# Mutating an antibody Fv against FliW

The target is flagellar assembly factor FliW from Bacillales: MNIQTKFLGEVEINLSEIITFENGLPGFQEYTKYILLGLDADLPIALLQSTEDEQIGFVVGYPFAFKQDYAFELSEEDKEQLQFEEESEAATYTVITLKENFADSTINLLAPIVINMKQKLGKQIVLQDSEKYPLRYQIAIAEGSGK

The starting Fv, numbered sequentially along each chain, is: VH: QVQLPESGPRLVKPSETLSLTCSVSGESIFNLQLAWTWIRQHPGKGLEWIGNINVFGKTDYSPSLKTRLTISIDTSKNQFYLRLNSATAADTAVYYCARVGLRYVSNRLTPIPIDVWGQGTTVTVSS VL: DIVMTQSPLSLPVTPGEPASISCRSSQSLLYSKGKNFLDWYLQKPGQSPQLLIYLASKRASGVPDRFSGSGSGTYFTLKISRVEAEDVGVYYCMQVLQYPLTFGQGTKVEIK

Predicted structure:
Amino acid sequence: MNIQTKFLGEVEINLSEIITFENGLPGFQEYTKYILLGLDADLPIALLQSTEDEQIGFVVGYPFAFKQDYAFELSEEDKEQLQFEEESEAATYTVITLKENFADSTINLLAPIVINMKQKLGKQIVLQDSEKYPLRYQIAIAEGSGK
Amino acid sequence: QVQLPESGPRLVKPSETLSLTCSVSGESIFNLQLAWTWIRQHPGKGLEWIGNINVFGKTDYSPSLKTRLTISIDTSKNQFYLRLNSATAADTAVYYCARVGLRYVSNRLTPIPIDVWGQGTTVTVSS
Amino acid sequence: DIVMTQSPLSLPVTPGEPASISCRSSQSLLYSKGKNFLDWYLQKPGQSPQLLIYLASKRASGVPDRFSGSGSGTYFTLKISRVEAEDVGVYYCMQVLQYPLTFGQGTKVEIK
């Protein structure tokens, strides 16, 4: 199956890789089907692209590459909605606000996207402590230093 | 209309640093679908890939040059750079900067093809 | 490193006749079934290289249809159905499957 994407043009996708956000994303609730497209094996960056509208796509990153001690708890309701059997099944991403100089870009640590990769279910979680979880965390310090 | 002129010193002394600039015109260097490439051609020999850089600053280097090689990008100047330390006569070559397309093929972003080349600049490493 | 080997290294031709250049890789360039990560370039005398063929068989924009690419896995062929005078130069294959990206040695095509 081929889809048009916001940043990458036409892309061939496997239907088994489509992730369902049953309630969509905040501000985009009408879009429930997404594909996660890795950009580079050595970069903690991907595109979360709607399969329903080519104009709906988000640059996301693996937050632990930028803030190694990033951690939060999922509520029991979120675990049930995402159908987790173990927390190790969770994949965590955060939206990147790109700047023209990539080092000045920010990630949204307040509202991680959590995906059950086995069940292909996703949800954006809004955390409560905005002092502990910044909305605009600058990624400059983590310039691909993947120690 | 995209052009990639190379510039820098044409004569470099042994043990000194070879430095080149590629000035991109006709498009923005900040493009998620592109990477920027250095390639060289030794006298009477074939083409050798040196390395790539993307707009995130991620580099991929030829292993034979990696310990002496730095490629960098400055999106505000629409330029990318080659720096090769400890030059020897074996580094004498025509140096090309080039644009490589990134295509999402089989679940990965792949460097296909090199579609725009600079005119090349000859660098001689000699005392 | 994937080693690319071209044959022949020198190819004298007569205008109007066909020409064929082969390229072998030390590893398969077939990534997923149907995609071969091999490109062909021509460097005309005194010029920068120019793209001819990508993904083993796709002609680049503006390339005449007398140029064709074929092959899969570890063996690839560039064919010129009827050589013209402007086709002289050095032809290179290049693998783009994995870093480091590597070229063949080149095949010099010249008029007899």
């Amino acid at each position: 199956m081929n889809i048009q994407t916001k940043f990458l043009g036409e892309v061939e996708i496997n239907l088994s890789e489509i992730i369902t956000f049953e309630n969509g994303l905040p501000g985009f609730q009408e879009y429930t089907k997404y594909i996660l497209l890795g950009l580079d094996a050595d970069l903690p960056i991907a595109l979360l692209q709607s399969t329903e509208d080519e104009q709906i796509g988000f640059v996301v990153g693996y937050p632990f590459a930028f803030k190694q001690d990033y951690a939060f708890e999922l509520s029991e309701e979120d675990k049930e909605q995402l159908q987790f059997e173990e927390e190790s099944e969770a994949a965590t991403y955060t939206v990147i606000t790109l700047k023209e100089n990539f080092a000045d870009s920010t990630i949204n640590l307040l509202a991680p996207i959590v995906i059950n990769m086995k069940q292909k279910l996703g949800k954006q979680i809004v955390l409560q402590d905005s002092e502990k979880y910044p909305l605009r965390y600058q990624i400059a310090i983590a310039e691909g230093s993947g120690k | 209309q995209v052009q990639l002129p190379e510039s820098g010193p044409r004569l470099v002394k042994p043990s000194e640093t070879l430095s080149l600039t590629c000035s991109v015109s006709g498009e923005s260097i900040f493009n998620l679908q592109l990477a920027w490439t250095w390639i060289r051609q030794h006298p009477g020999k074939g083409l050798e890939w040196i390395g790539n850089i993307n707009v995130f600053g991620k580099t991929d280097y030829s292993p034979s040059l990696k310990t002496r090689l730095t490629i960098s990008i400055d999106t505000s100047k629409n330029q990318f750079y080659l720096r090769l330390n400890s030059a020897t006569a074996a580094d004498t070559a025509v140096y090309y900067c080039a644009r490589v397309g990134l295509r999402y093929v089989s679940n990965r972003l792949t460097p296909i093809p090199i579609d725009v080349w600079g005119q090349g600049t000859t660098v001689t490493v000699s005392s | 490193d994937i080693v690319m080997t071209q044959s022949p290294l020198s190819l004298p031709v007569t205008p109007g006749e066909p020409a064929s250049i082969s390229c072998r890789s030390s590893q398969s360039l077939l990534y997923s079934k149907g995609k071969n990560f091999l490109d062909w370039y021509l460097q005309k005398p005194g010029q920068s290289p120019q793209l001819l063929i990508y993904l083993a068989s796709k002609r680049a924009s503006g390339v005449p249809d007398r140029f064709s690419g074929s092959g899969s896995g570890t063996y690839f062929t560039l064919k010129i159905s009827r050589v013209e005078a402007e086709d002289v130069g050095v032809y290179y294959c290049m693998q783009v499957l994995q870093y480091p990206l590597t070229f063949g040695q080149g095949t010099k095509v010249e008029i007899k």

All structures and outcomes here come from computational prediction, and none has been measured in the laboratory.

## VH L109R

How does arginine fare in place of this CDR-H3 leucine?

The variant underperforms the baseline, the starting design, by a wide margin in silico. VH L109 rests against FliW L39, whereas with R109 the complex cannot be placed reliably. A charged group is probably a poor partner for that nonpolar side chain.

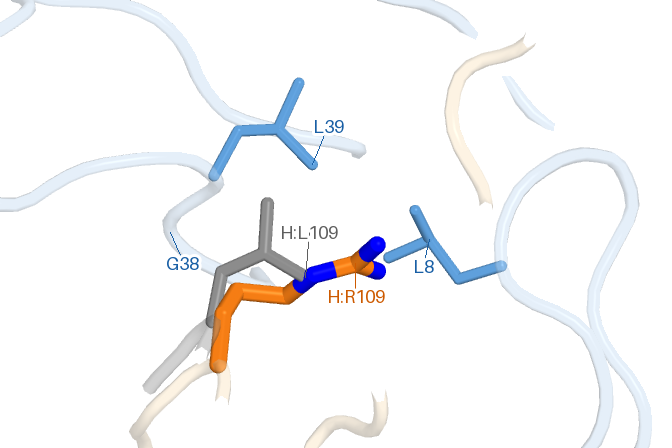
VH L109R is shown near FliW L8, G38 and L39, with the old side chain gray, the new one orange and target residues blue. The close-ups each come from a single predicted structure, whose polar contacts are dashed; the text follows the consensus of the predictions, so the two can differ.

## VH F56Y

What comes of adding a hydroxyl to this CDR-H2 ring?

In silico, the variant falls far below the baseline. VH F56 sits among FliW L39, L43, I45 and F102, and Y56 yields no dependable binding geometry. This hydrophobic patch may fit phenylalanine closely, leaving a hydroxyl with neither room nor a partner.

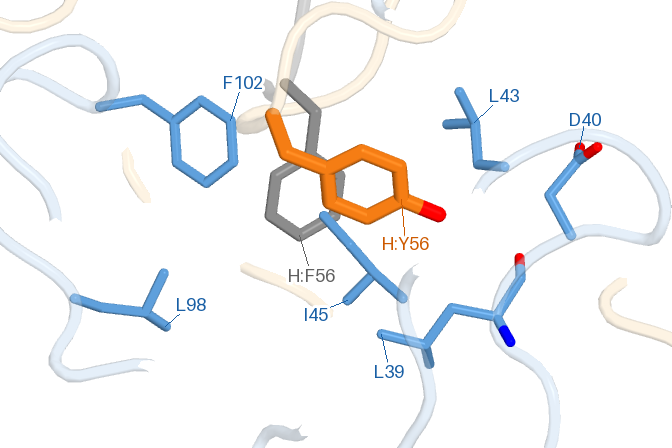
VH F56Y appears with FliW L39, D40, L43, I45, L98 and F102.

## VH I114M

Does exchanging isoleucine for methionine in CDR-H3 matter?

It does: the variant underperforms in silico. Neither side chain keeps a consistent contact with FliW, and VH Q33 even gains a hydrogen bond to the FliW L8 backbone. The contacts do not explain the decline, though the branched isoleucine might help shape the loop.

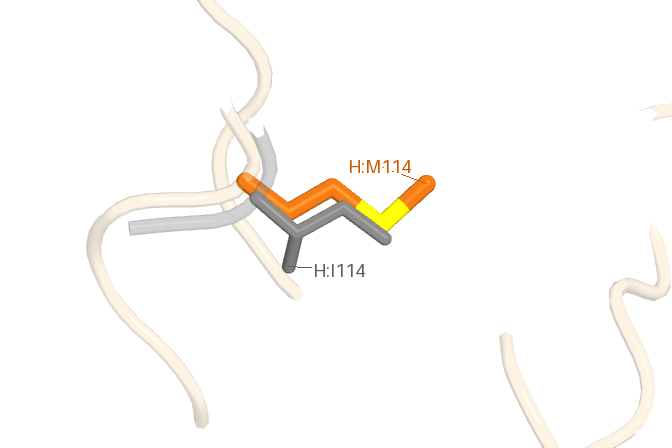
VH I114M is shown with no FliW residue near enough to draw.

## VH Y104F

What happens when this CDR-H3 tyrosine loses its hydroxyl?

Performance drops sharply in silico. VH Y104 lies against FliW L8, V11 and L37 and hydrogen-bonds to the G38 backbone, but F104 leaves the docking uncertain. Since the ring is retained, the hydroxyl seems important, probably through that bond.

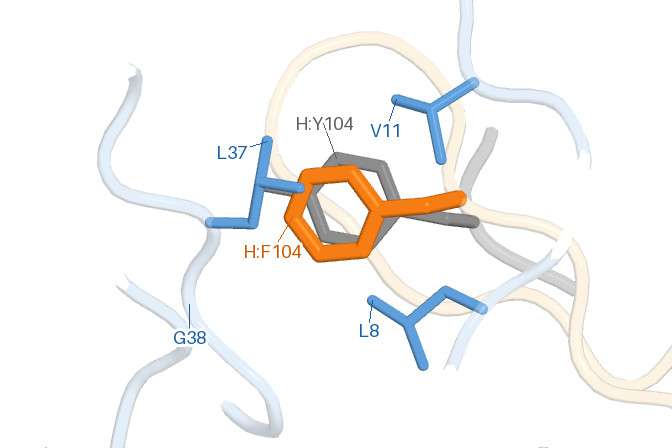
VH Y104F is drawn beside FliW L8, V11, L37 and G38.

## VH L32W

How does a bulky aromatic do at this CDR-H1 position?

The variant roughly ties the baseline in silico and is not kept. VH L32 touches FliW F7, while W32 also reaches L8, L39, V59 and L98, and VH F56 picks up FliW L98. Meanwhile, VH Q33 loses its packing and backbone hydrogen bond with FliW F7. The gains and losses may cancel.

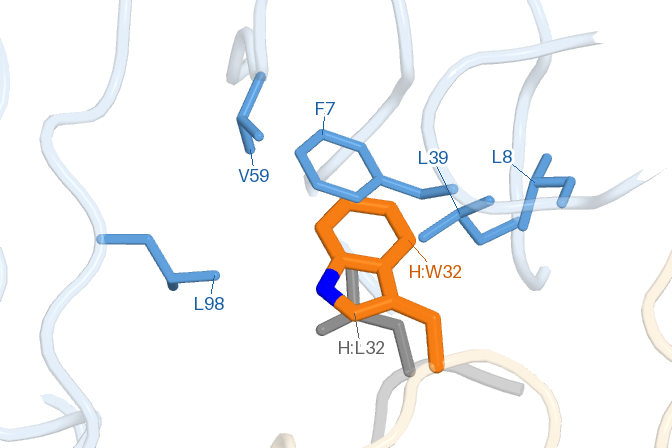
VH L32W is shown with FliW F7, L8, L39, V59 and L98.

## VH Y104R

Can arginine stand in for the tyrosine?

This variant heavily underperforms in silico. No trustworthy arrangement emerges to replace the tyrosine's contacts with FliW L8, V11, L37 and G38. Arginine can donate hydrogen bonds, but its flexible, charged side chain presumably suits these nonpolar neighbors poorly.

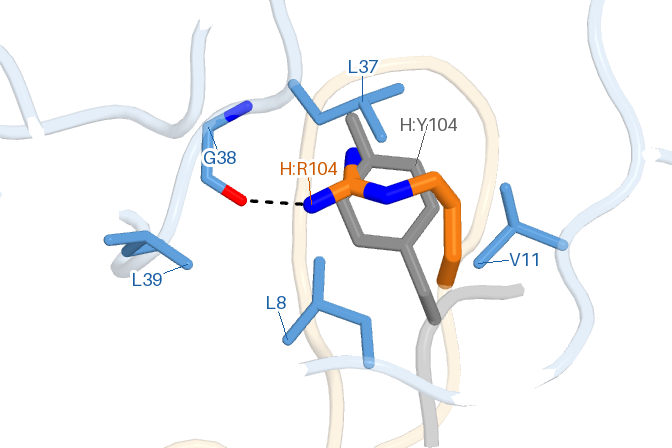
VH Y104R appears alongside FliW L8, V11, L37, G38 and L39.

## VH Y104W

What about tryptophan at the same position?

It also trails the baseline by a long way in silico, and the complex is poorly defined. Tryptophan offers both an aromatic surface and a hydrogen-bond donor, but its different shape may prevent it from fitting against FliW L8, V11 and L37 while reaching G38.

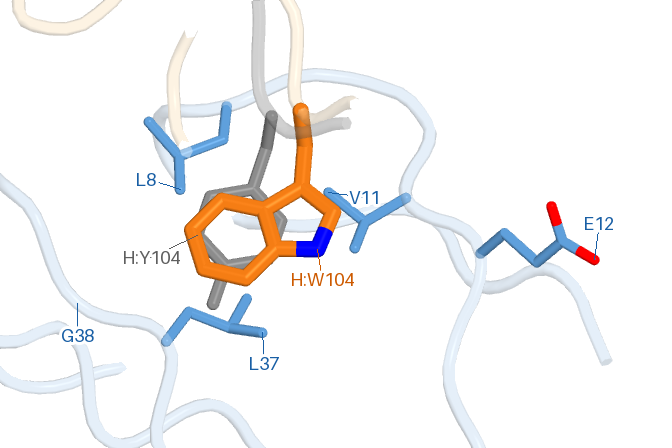
VH Y104W is drawn with FliW L8, V11, E12, L37 and G38.

## VH Y104L

How does leucine compare with the tyrosine?

The variant underperforms severely in silico, again without a reliable docking. Leucine matches the nonpolar character of FliW L8, V11 and L37, but its side chain cannot bond to G38. Together, the substitutions here suggest that the site needs tyrosine's particular combination of ring and hydroxyl.

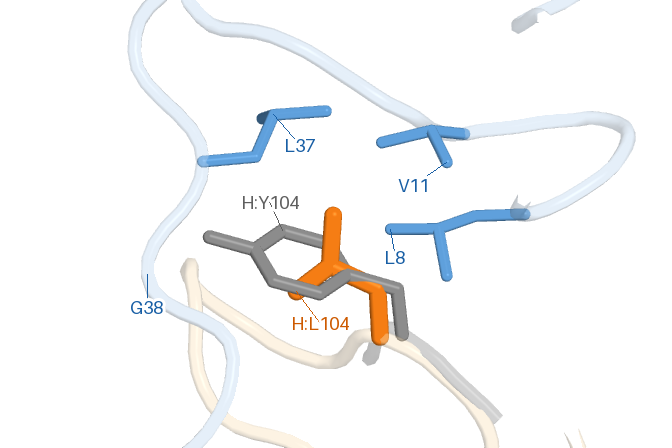
VH Y104L, laid onto the earlier design's pose, is shown with FliW L8, V11, L37 and G38.

## VH Q33K

What does lysine do in place of this CDR-H1 glutamine?

It outperforms in silico, and the variant becomes the baseline. VH K33 keeps the glutamine's packing against FliW F7 and L8 but gives up the hydrogen bond to the F7 backbone. Elsewhere, VH L109 gains contact with FliW L8, and framework residue VH T75 packs against FliW E100 and hydrogen-bonds to the N101 backbone. Lysine makes no salt bridge, so the benefit may come from its hydrocarbon stem letting the interface settle differently.

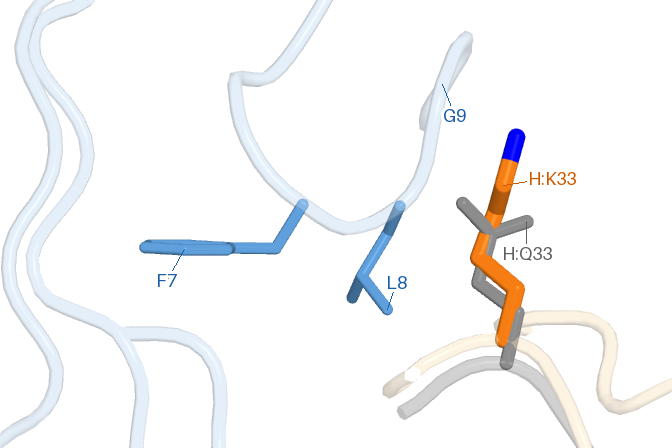
VH Q33K is shown next to FliW F7, L8 and G9.

## VH R108Y

How does a change from arginine to tyrosine in CDR-H3 turn out?

The new baseline outperforms this variant in silico. VH R108 only grazes FliW G38 and L39, whereas Y108 packs against G38, D40 and A41. VH L32 gains FliW L98, and VH K58 gains a salt bridge to FliW D42, although the like-charge approach of VH D60 merely shifts from FliW D40 to D42. VH Y104 loses its packing with FliW L8 and G38, a disturbance that plausibly outweighs the additions.

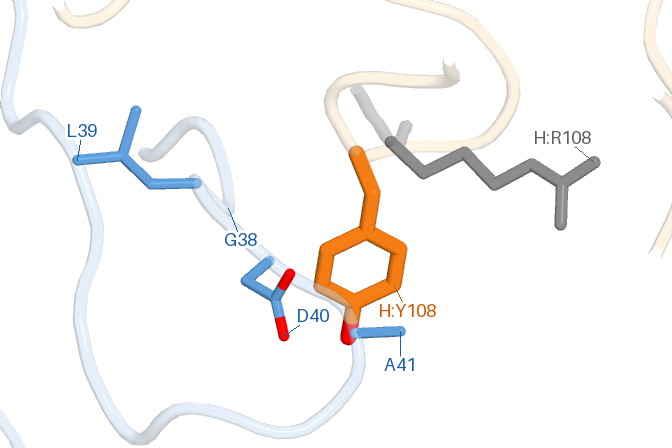
VH R108Y appears with FliW G38, L39, D40 and A41.

## VH F56M

How does methionine fare in place of the CDR-H2 phenylalanine?

In silico, it underperforms by a large margin. In this baseline, VH F56 contacts FliW L39, L43, I45, L98 and F102, and M56 loses L43 and L98. VH D60 no longer lies close to FliW D40, but that is evidently not enough to compensate. As with tyrosine, the result suggests a patch matched to phenylalanine's shape.

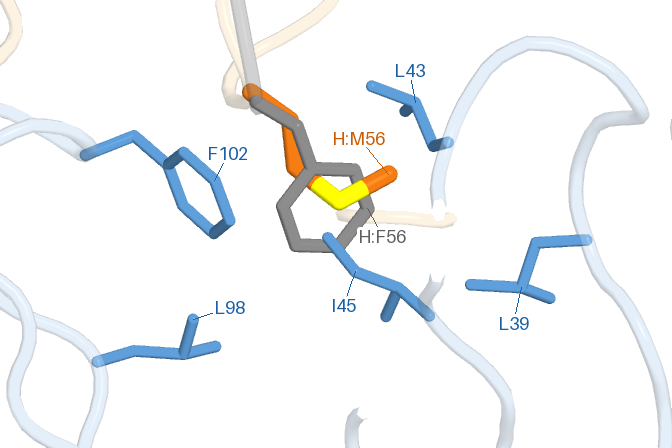
VH F56M is drawn among FliW L39, L43, I45, L98 and F102.

## VL K33D

What follows from reversing this CDR-L1 charge?

The variant performs about as well as the baseline in silico and is not adopted. VL K33 packs against FliW E12 and forms a salt bridge with it, while D33 makes no lasting contact. A backbone hydrogen bond between VH L109 and FliW L39 also disappears. The salt bridge seems to contribute little, perhaps because water competes for both charges.

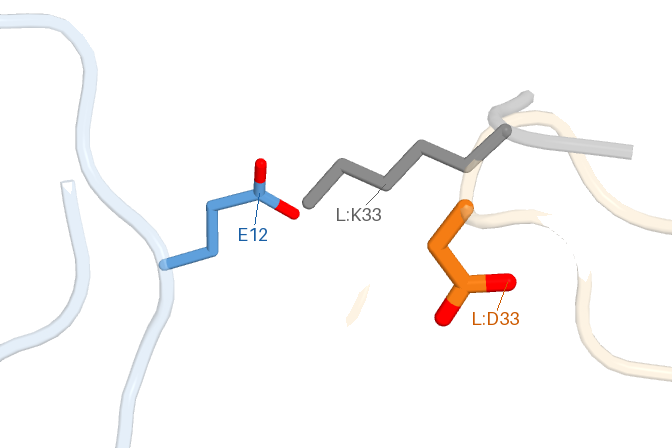
VL K33D is shown with FliW E12.

## VH G57L

What is the effect of replacing this CDR-H2 glycine with leucine?

The variant outperforms in silico and takes over as the baseline. VH G57 has no consistent target contact, but L57 packs against FliW F102, while VH K58 loses its contact with FliW L43. Leucine probably helps by extending the hydrophobic surface that VH F56 already presents to FliW F102.

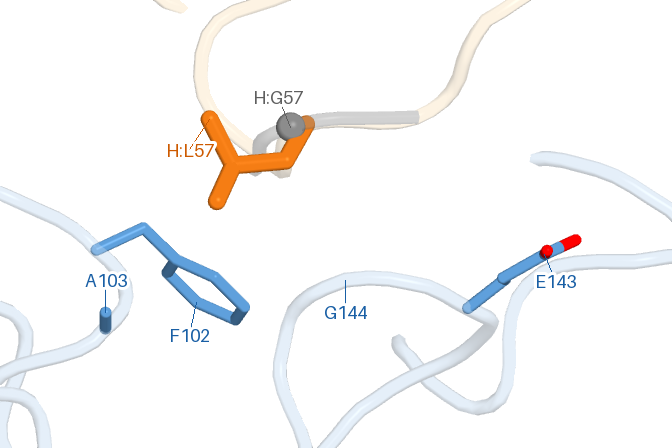
VH G57L appears near FliW F102, A103, E143 and G144.

## VH L32F

How does phenylalanine do at this CDR-H1 position?

It underperforms in silico, so the leucine stays. VH F32 retains FliW F7 and adds L47, V59 and L98, and VH K58 regains FliW L43. However, VH F30 loses FliW K99 and E100, and VL K33 stops packing against FliW E12. Like tryptophan on the starting design, the ring appears to gain contacts at its neighbors' expense, here at a net cost.

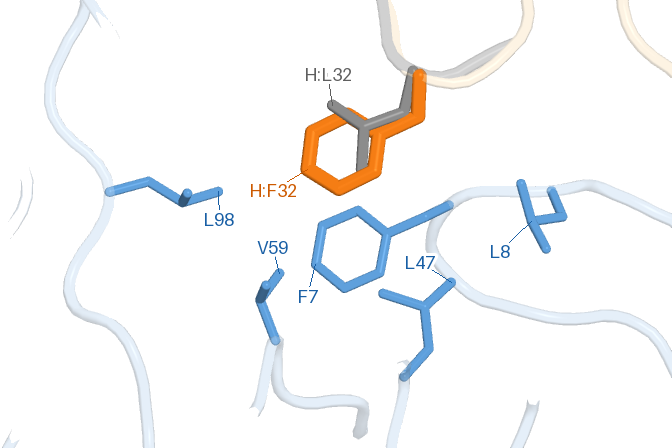
VH L32F is drawn with FliW F7, L8, L47, V59 and L98.

## The final design

The best design carries VH Q33K + G57L and far outperforms the starting Fv in silico, with moderate confidence in its predicted interface.

Its sequence is: VH: QVQLPESGPRLVKPSETLSLTCSVSGESIFNLKLAWTWIRQHPGKGLEWIGNINVFLKTDYSPSLKTRLTISIDTSKNQFYLRLNSATAADTAVYYCARVGLRYVSNRLTPIPIDVWGQGTTVTVSS VL: DIVMTQSPLSLPVTPGEPASISCRSSQSLLYSKGKNFLDWYLQKPGQSPQLLIYLASKRASGVPDRFSGSGSGTYFTLKISRVEAEDVGVYYCMQVLQYPLTFGQGTKVEIK

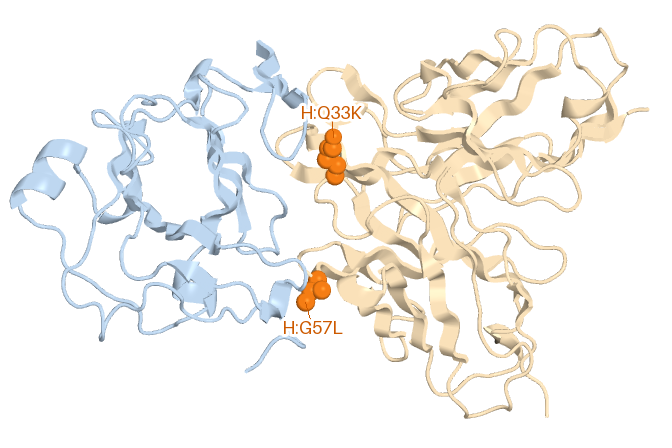
The whole final complex shows FliW in pale blue, the Fv in pale orange and the side chains that differ from the start as orange spheres.

## What FliW wants from a binder

The predictions favor an interface carried by VH and built largely on hydrophobic packing. They call for phenylalanine at VH 56 against FliW L39, L43, I45, L98 and F102, with leucine at VH 57 adding to the cover of FliW F102. VH 104 is best left as tyrosine, which joins packing on FliW L8, V11 and L37 to a hydrogen bond with the G38 backbone. Leucine is preferred to arginine at VH 109, and lysine to glutamine at VH 33, both beside FliW L8.

Charge pairing is not always decisive, since the salt bridge from VL K33 to FliW E12 appears dispensable. The one from VH K58 to FliW D40 is not tested directly.

The predictions argue against replacing VH F56 or Y104, even with close relatives, and against methionine at VH 114 despite its lack of steady target contact. Aromatics at VH 32 or 108 bring no advantage, apparently because their extra contacts unsettle existing ones.